User: The target is a sulfurtransferase from Planctomycetota, possibly a single domain of it: MFSASIVCAGCGQNKFEKEVETEKNAVTFARQVVSGGYELVTTEELKKLVDDKAAFLLVDTMPADDFAREHIAGAVNFPLPKEDMPEWDAKQTGDKTTEDFAKLLGEDKSRLIVFYCGFTACGRSHNGAMWAKKLGYTNAKRQPGGIFAWKGAGFPLDASK

The starting minibinder is: QPSSSGSSGSMADEILEEFRKALRIGNEEDVILWLEMAIEMKMSSKDLDYMRRALAEFRARRQ

Predicted structure:
Amino acid sequence: MFSASIVCAGCGQNKFEKEVETEKNAVTFARQVVSGGYELVTTEELKKLVDDKAAFLLVDTMPADDFAREHIAGAVNFPLPKEDMPEWDAKQTGDKTTEDFAKLLGEDKSRLIVFYCGFTACGRSHNGAMWAKKLGYTNAKRQPGGIFAWKGAGFPLDASK
Amino acid sequence: QPSSSGSSGSMADEILEEFRKALRIGNEEDVILWLEMAIEMKMSSKDLDYMRRALAEFRARRQ
């Protein structure tokens, strides 16, 4: 298929057609949030938590090399897959178990925990927040825009060696 | 040992996936956006060369 529209000089996806794509993305995201049972925070809200040195756990769900290159100050790393992981699969988590994940999240099931990854369409932070809720953590939240939104807001990033 | 078997999850791979999706949809605005993000993220010369050639080819087919 294609692309008689490929030979259409000056034609692009019109704004009505683009609205269908926008709706699809929004509905997909909303369904993730409903199914995951977690709450959301914006990039600005997360920045305030970081600046205020609030007592919370910040979890970067990107692969280790990406985390090492750059991450939000104070974040700890637990790589998770971008594909939806409704049942825990150790093969997708570098042979980590739910017990390993719970050890990272800690004994206080009511602590504030915020998960992020690279950008809103990436599902790694959805898996993080969803699994925290599945394991009984009652104050798990997702910052969906991740590193991209943090950069877009002009906020500084840390690096590891 | 690239644990790269389809679940290679690097930021660069994810940007490339979104870029290719935009090409398939025919959304030039998004094709350009993802190239700009790739530049900002300092992706490799190999990746940037591919993306620039793909954008040029995309534009050529529309003219």
């Amino acid at each position: 298929m294609f692309s008689a529209s490929i030979v259409c000089a000056g034609c692009g996806q019109n704004k009505f057609e683009k609205e269908v794509e926008t709706e699809k993305n929004a509905v997909t995201f909303a369904r993730q949030v409903v199914s995951g049972g977690y709450e959301l925070v914006t990039t600005e809200e997360l920045k305030k938590l970081v600046d205020d040195k609030a007592a919370f756990l910040l979890v970067d769900t990107m692969p280790a090399d990406d985390f090492a290159r750059e991450h939000i100050a104070g974040a700890v790393n637990f790589p998770l897959p971008k594909e939806d992981m409704p049942e825990w699969d150790a093969k997708q988590t570098g042979d980590k178990t739910t017990e390993d994940f719970a050890k990272l999240l800690g004994e206080d099931k009511s602590r504030l925990i915020v998960f992020y990854c690279g950008f809103t369409a990436c599902g790694r932070s959805h898996n993080g927040a969803m699994w925290a809720k599945k394991l009984g953590y009652t104050n798990a939240k997702r910052q969906p825009g991740g590193i991209f939104a943090w950069k877009g807001a002009g906020f500084p990033l840390d690096a590891s060696k | 040992q690239p644990s790269s078997s389809g679940s290679s999850g690097s930021m660069a791979d994810e940007i490339l996936e979104e870029f290719r999706k935009a090409l398939r949809i025919g959304n030039e605005e998004d094709v350009i956006l993802w190239l700009e993000m790739a530049i900002e993220m300092k992706m490799s010369s190999k990746d940037l060369d591919y993306m620039r050639r793909a954008l040029a080819e995309f534009r050529a087919r529309r003219q």

How does it sit on the target?

Advisor: Its first two helices gather Met11, Ile15, Trp34, Met37 and Met41 around a hydrophobic patch formed by target Phe119 and Phe148. Beside them, binder Glu14 and Glu17 form salt bridges with target Arg124 and Lys82, respectively. Near the turn between these helices, binder Ile25 meets target Glu21, and binder Asp30 pairs with target Lys18. All structures and binding outcomes here are predictions, with no experiment behind them.

User: With that design as the reference, what does R61V do?

Advisor: Computed binding stays about level. Neither arginine nor valine makes a lasting target contact from this site in the third helix. The salt bridge between binder Asp30 and target Lys18 disappears at no evident cost, and the start remains the reference.

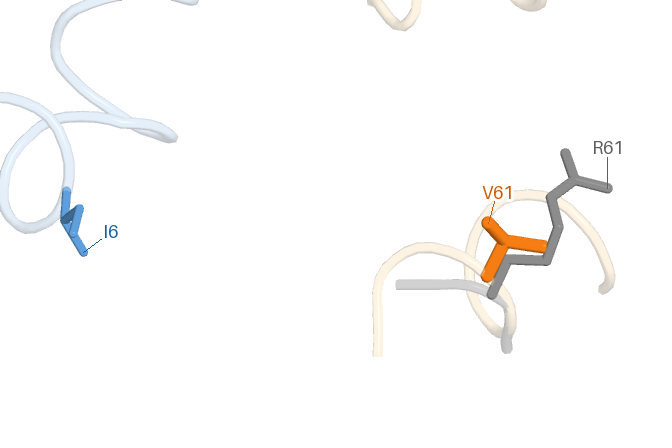
R61V near target Ile6, with the old side chain gray, the new one orange and the target's residues blue. Throughout, dashed lines are the polar contacts of just the one model drawn; a bond that most other predictions lack is treated as absent in the text.

User: What about N27D, in the loop after the first helix?

Advisor: There is little change in computed binding. Binder Asn27 hydrogen-bonds to target Gln13, whereas aspartate lies against target Lys18 in a salt bridge, and the binder shifts position. One polar link seems to substitute for another, and the swap is not kept.

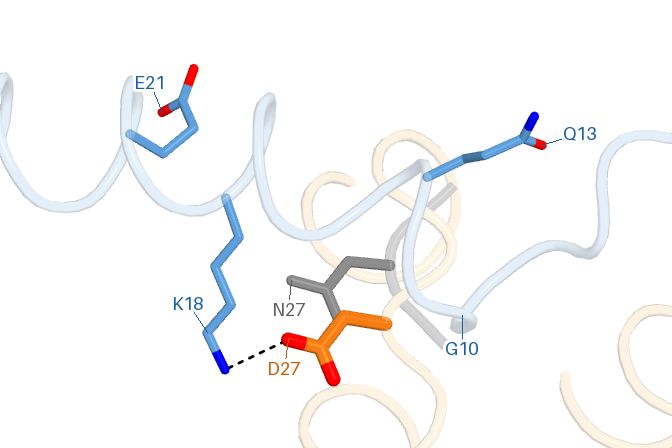
N27D with target Gly10, Gln13, Lys18 and Glu21.

User: And E14W, in the first helix?

Advisor: Computed binding goes down. Binder Glu14 rests against target Lys82 and Phe119 while pairing with Arg124. Tryptophan removes the charge and adds a bulky ring, either of which could hurt. The variant cannot be placed reliably, so its contacts are unknown, and glutamate stays.

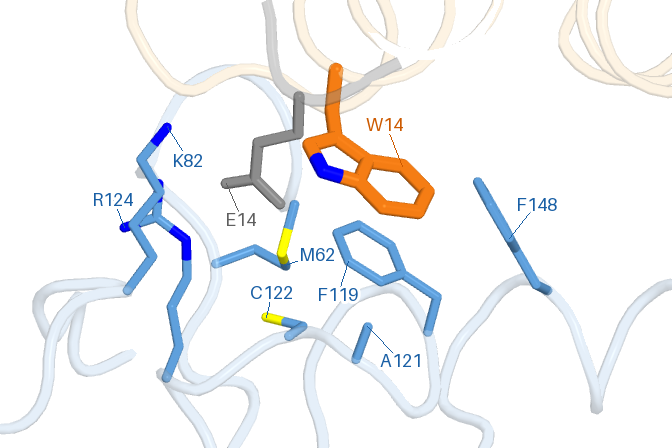
E14W among target residues including Lys82, Phe119 and Arg124.

User: How does I25H fare?

Advisor: It leaves computed binding about where it was. At the end of the binder's first helix, isoleucine leans on target Glu21. Histidine does too and adds a hydrogen bond, which may gain little because water competes for the same groups. The reference is unchanged.

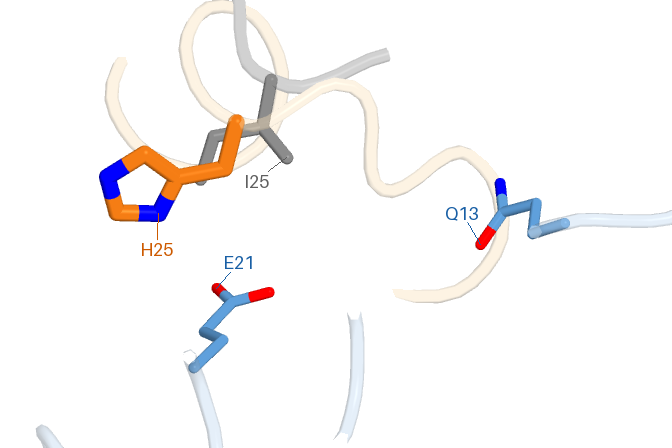
I25H beside target Gln13 and Glu21.

User: What happens with G9A/N27D?

Advisor: Computed binding holds roughly steady. Binder position 9, in the opening loop, hydrogen-bonds to target Arg124 through its backbone, which alanine offers just as glycine does. Binder Asp27 again trades target Gln13 for a salt bridge with Lys18. Neither swap is carried forward.

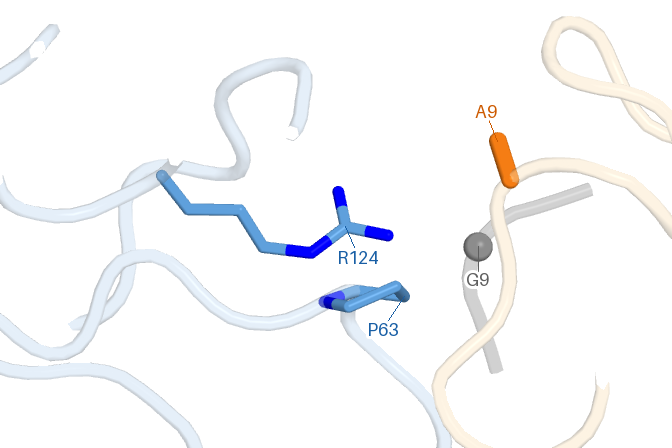
G9A with target Pro63 and Arg124.

User: What does R59K do?

Advisor: It makes no real difference to computed binding. The swap preserves a positive charge on the binder's third helix, where neither side chain consistently reaches the target. Binder Glu17 ends up near the similarly charged target Glu83, without apparent penalty. The reference stands.

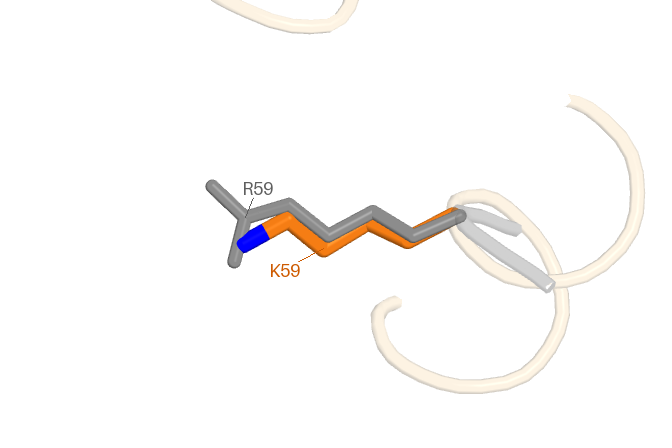
R59K, with no target residue near enough to draw.

User: And M41E, in the second helix?

Advisor: Computed binding goes up, and this variant becomes the reference. Binder Met41 simply rests on target Phe148. Glutamate retains that contact and forms salt bridges with target Arg69 and Lys151, which probably outweigh repulsion from nearby target Glu70. Elsewhere, binder Asn27 gains a hydrogen bond to target Glu21, while binder Asp30 loses its pairing with target Lys18.

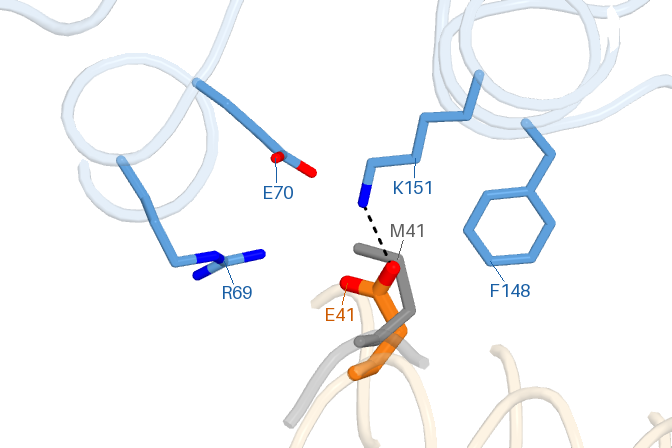
M41E with target Arg69, Glu70, Phe148 and Lys151.

User: How does M11W compare with that reference?

Advisor: Computed binding goes down sharply. Early in the first helix, binder Met11 nestles among target Met62, Phe119 and Phe148, its backbone hydrogen-bonded to Asp66. A flexible methionine plausibly fits where a broad, rigid ring cannot, though the variant yields no dependable arrangement to inspect. Methionine stays.

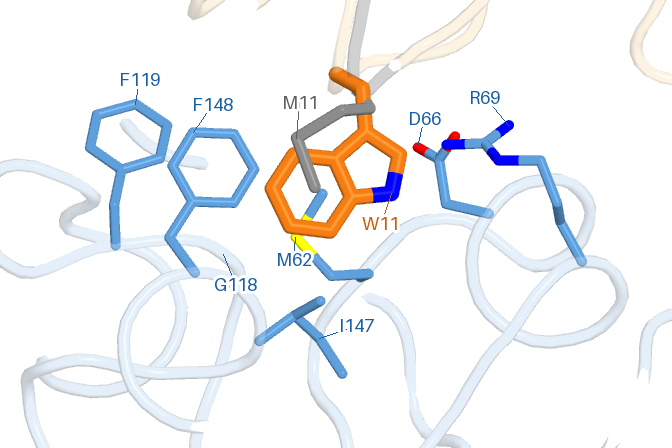
M11W among target residues including Met62, Asp66, Phe119 and Phe148.

User: What about I25L?

Advisor: Computed binding scarcely moves. Leucine sits against target Glu21 as isoleucine does, and its backbone gains a hydrogen bond to target Gln13. With histidine also tolerated, this binder position appears permissive. The reference keeps isoleucine.

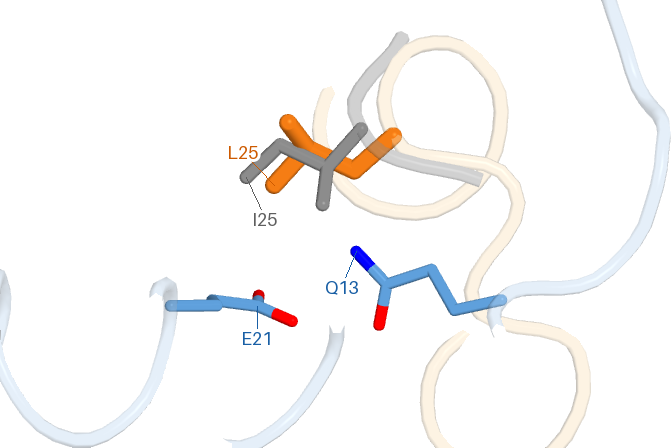
I25L beside target Gln13 and Glu21.

User: What comes of E14V?

Advisor: It sends computed binding a long way down and is dropped. Valine cannot reproduce binder Glu14's salt bridge to target Arg124, and its branching next to the backbone is less favorable in a helix. Both explanations are inferences, since the variant's placement is uncertain.

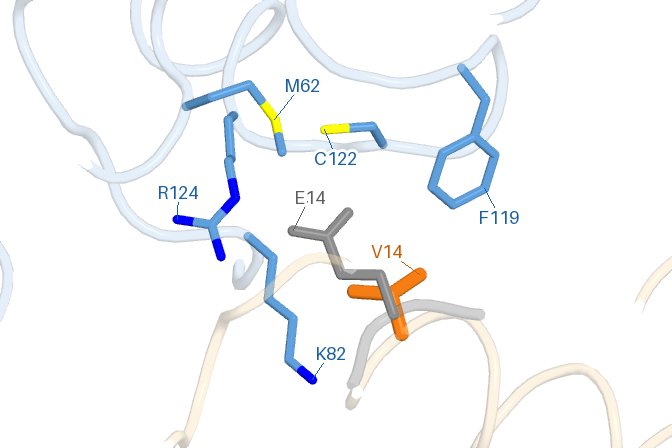
E14V with target residues including Lys82, Phe119 and Arg124.

User: And E14I?

Advisor: Computed binding again goes down steeply, with no trustworthy bound arrangement. Isoleucine offers more hydrophobic surface than valine for target Phe119, but that apparently cannot replace an acid facing target Arg124. The reference retains Glu14.

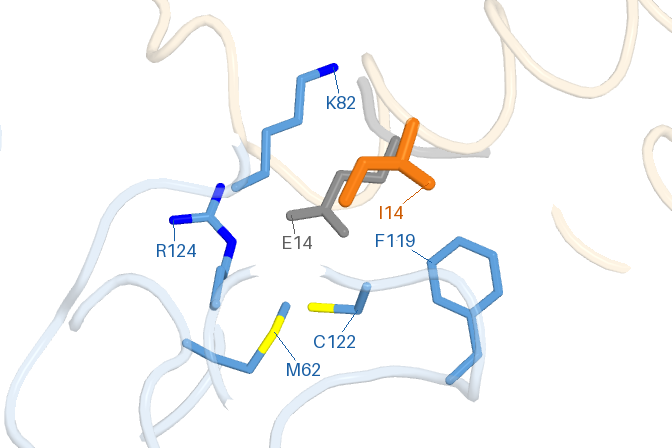
E14I near target Met62, Lys82, Phe119, Cys122 and Arg124.

User: How does R62Q turn out?

Advisor: Computed binding is essentially unchanged. From the end of the binder's third helix, arginine only grazes target Gly10 and Gly12, and glutamine just brushes Gly12. There seems to be little to lose or gain, and the swap is left out.

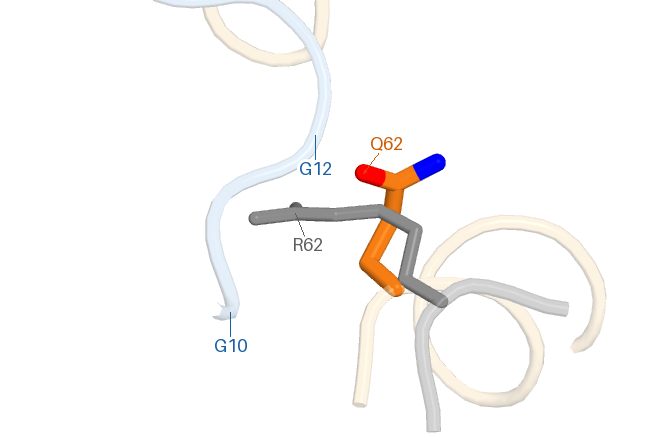
R62Q with target Gly10 and Gly12.

User: What does E14D do?

Advisor: Computed binding goes up by a wide margin, making this variant, which also carries Glu41, the reference. Aspartate preserves the salt bridge to target Arg124 and the contact with Phe119, but no longer lies against Lys82. Binder Glu17 now settles against that lysine, close to target Glu83, and a backbone hydrogen bond between binder Gly26 and target Gln13 is lost. The shorter acid may let the helix seat more comfortably, although the contacts alone do not explain so large a gain.

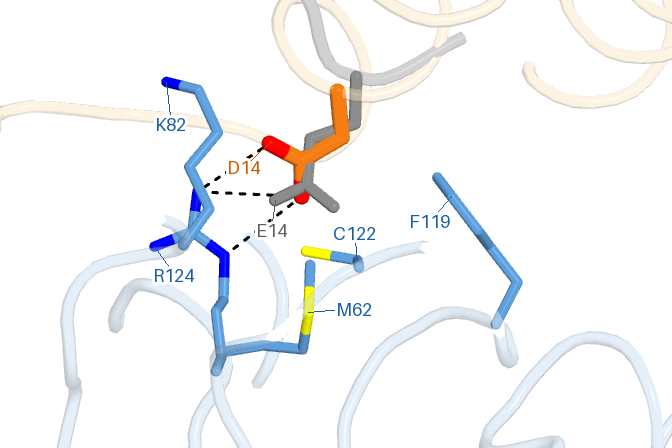
E14D with target residues including Lys82, Phe119 and Arg124.

User: What about E29R, early in the second helix?

Advisor: This swap takes computed binding down. Binder Glu29 only skims target Lys18, but arginine puts a positive charge close to that positive side chain, so repulsion is a likely cause. A new salt bridge between binder Glu18 and target Lys82 does not make up the loss, and the reference holds.

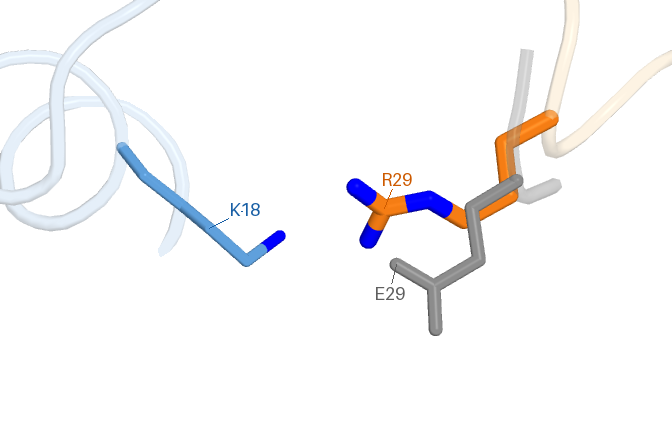
E29R beside target Lys18.

User: And S7N?

Advisor: Computed binding comes out about the same. Binder Ser7 lightly touches target Gln92, while asparagine hydrogen-bonds to the backbone of target Lys91. A bond from this probably flexible opening loop may be worth little, and serine is retained.

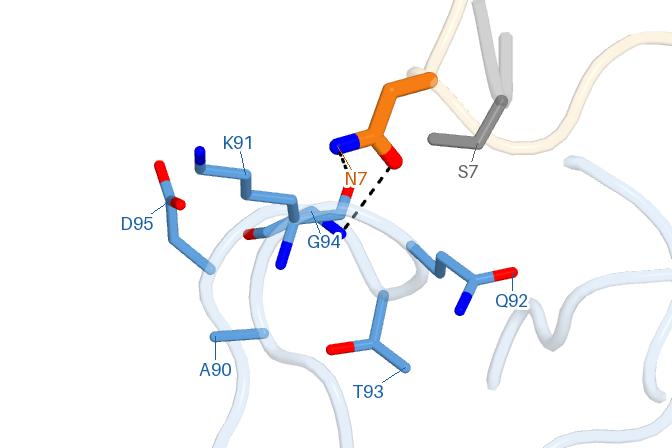
S7N alongside target residues Ala90 through Asp95.

User: How does G9E/D14H fare?

Advisor: Computed binding goes down heavily, and neither swap is kept. Binder Gly9 makes only glancing contact with target Pro63 and Arg124 in the reference, whereas Glu9 hydrogen-bonds to that arginine through its backbone. Binder His14 still meets target Phe119 but lacks aspartate's salt bridge. The binder shifts, its Met11 losing target Phe119 and gaining Ile147, and its Glu17 leaving target Lys82. Losing the acid at position 14 fits the earlier declines, but neither swap is tested alone.

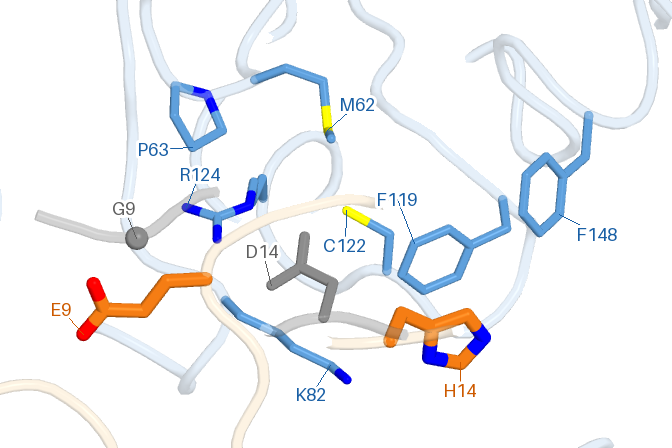
G9E/D14H with target residues including Pro63, Lys82, Phe119 and Arg124.

User: What does M11W do now that the binder has Asp14?

Advisor: Once more, computed binding goes far down. Binder Met11 fits against target Met62, Gly118, Phe119 and Phe148, with its backbone bonded to Asp66, while the tryptophan variant has no reliable placement. The site still seems unable to accommodate the ring, so methionine remains.

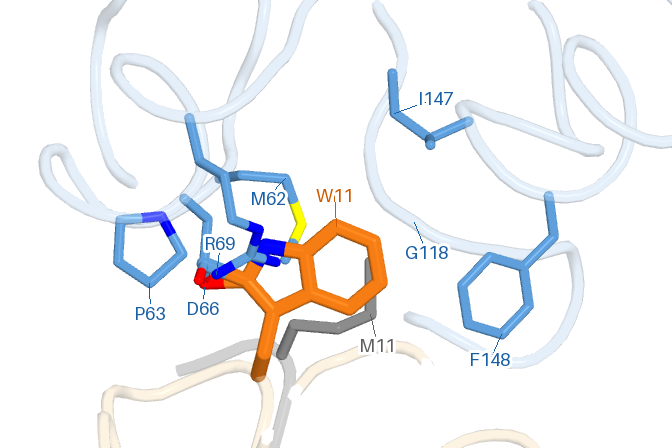
M11W among target residues including Met62, Asp66, Gly118 and Phe148.

User: What about E17D/M37L?

Advisor: Computed binding goes up, and both swaps enter the reference. In the first helix, binder Glu17 lies against target Lys82 but near the negative Glu83. Aspartate forms a salt bridge with the lysine and no longer crowds that acid. In the second helix, binder Leu37 covers target Phe148 as methionine does. Cleaner charge pairing, a snugger hydrophobic fit or both could be responsible, since the swaps come together.

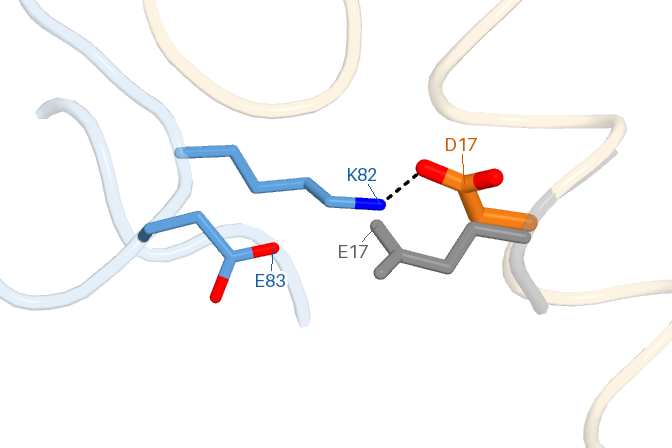
E17D with target Lys82 and Glu83.

User: Which design ranks highest overall?

Advisor: The variant carrying E14D/E17D/M37L/M41E does, with computed binding far above the start and a confidently predicted interface.

Its sequence is: QPSSSGSSGSMADDILDEFRKALRIGNEEDVILWLELAIEEKMSSKDLDYMRRALAEFRARRQ

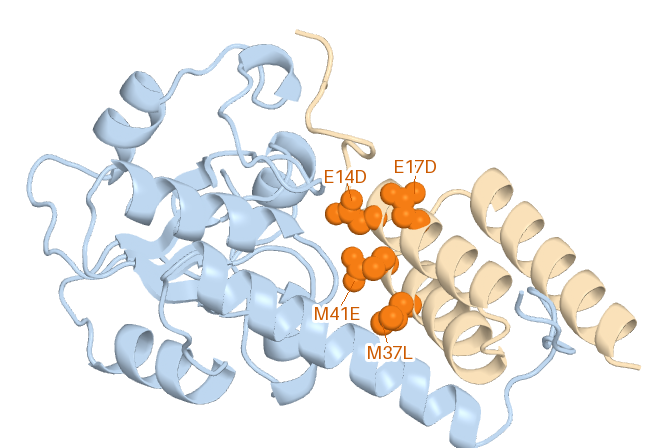
The whole final complex, with the target pale blue, the binder pale orange and the side chains that differ from the start as orange spheres.

User: What does this target want from a binder?

Advisor: The predictions favor a hydrophobic center bordered by well-placed acids. Binder Met11, Ile15, Trp34 and Leu37 cover the patch around target Phe119 and Phe148, with flexible methionine strongly preferred to tryptophan at position 11. Binder Ile15 and Trp34 are never varied, so their roles rest on contacts alone.

Around that center, binder position 14 favors an acid facing target Arg124, with aspartate well ahead of glutamate. Binder position 41 favors glutamate, which touches target Phe148 while reaching Arg69 and Lys151. Binder Asp17, facing target Lys82, is supported only together with Leu37. The swaps at binder positions 7, 25, 27, 59, 61 and 62 make little predicted difference.

The predictions argue against a bulky ring at binder position 11, against replacing the acid at position 14 with a hydrophobic or aromatic side chain, and against a positive charge at position 29, where the final design's glutamate pairs with target Lys18.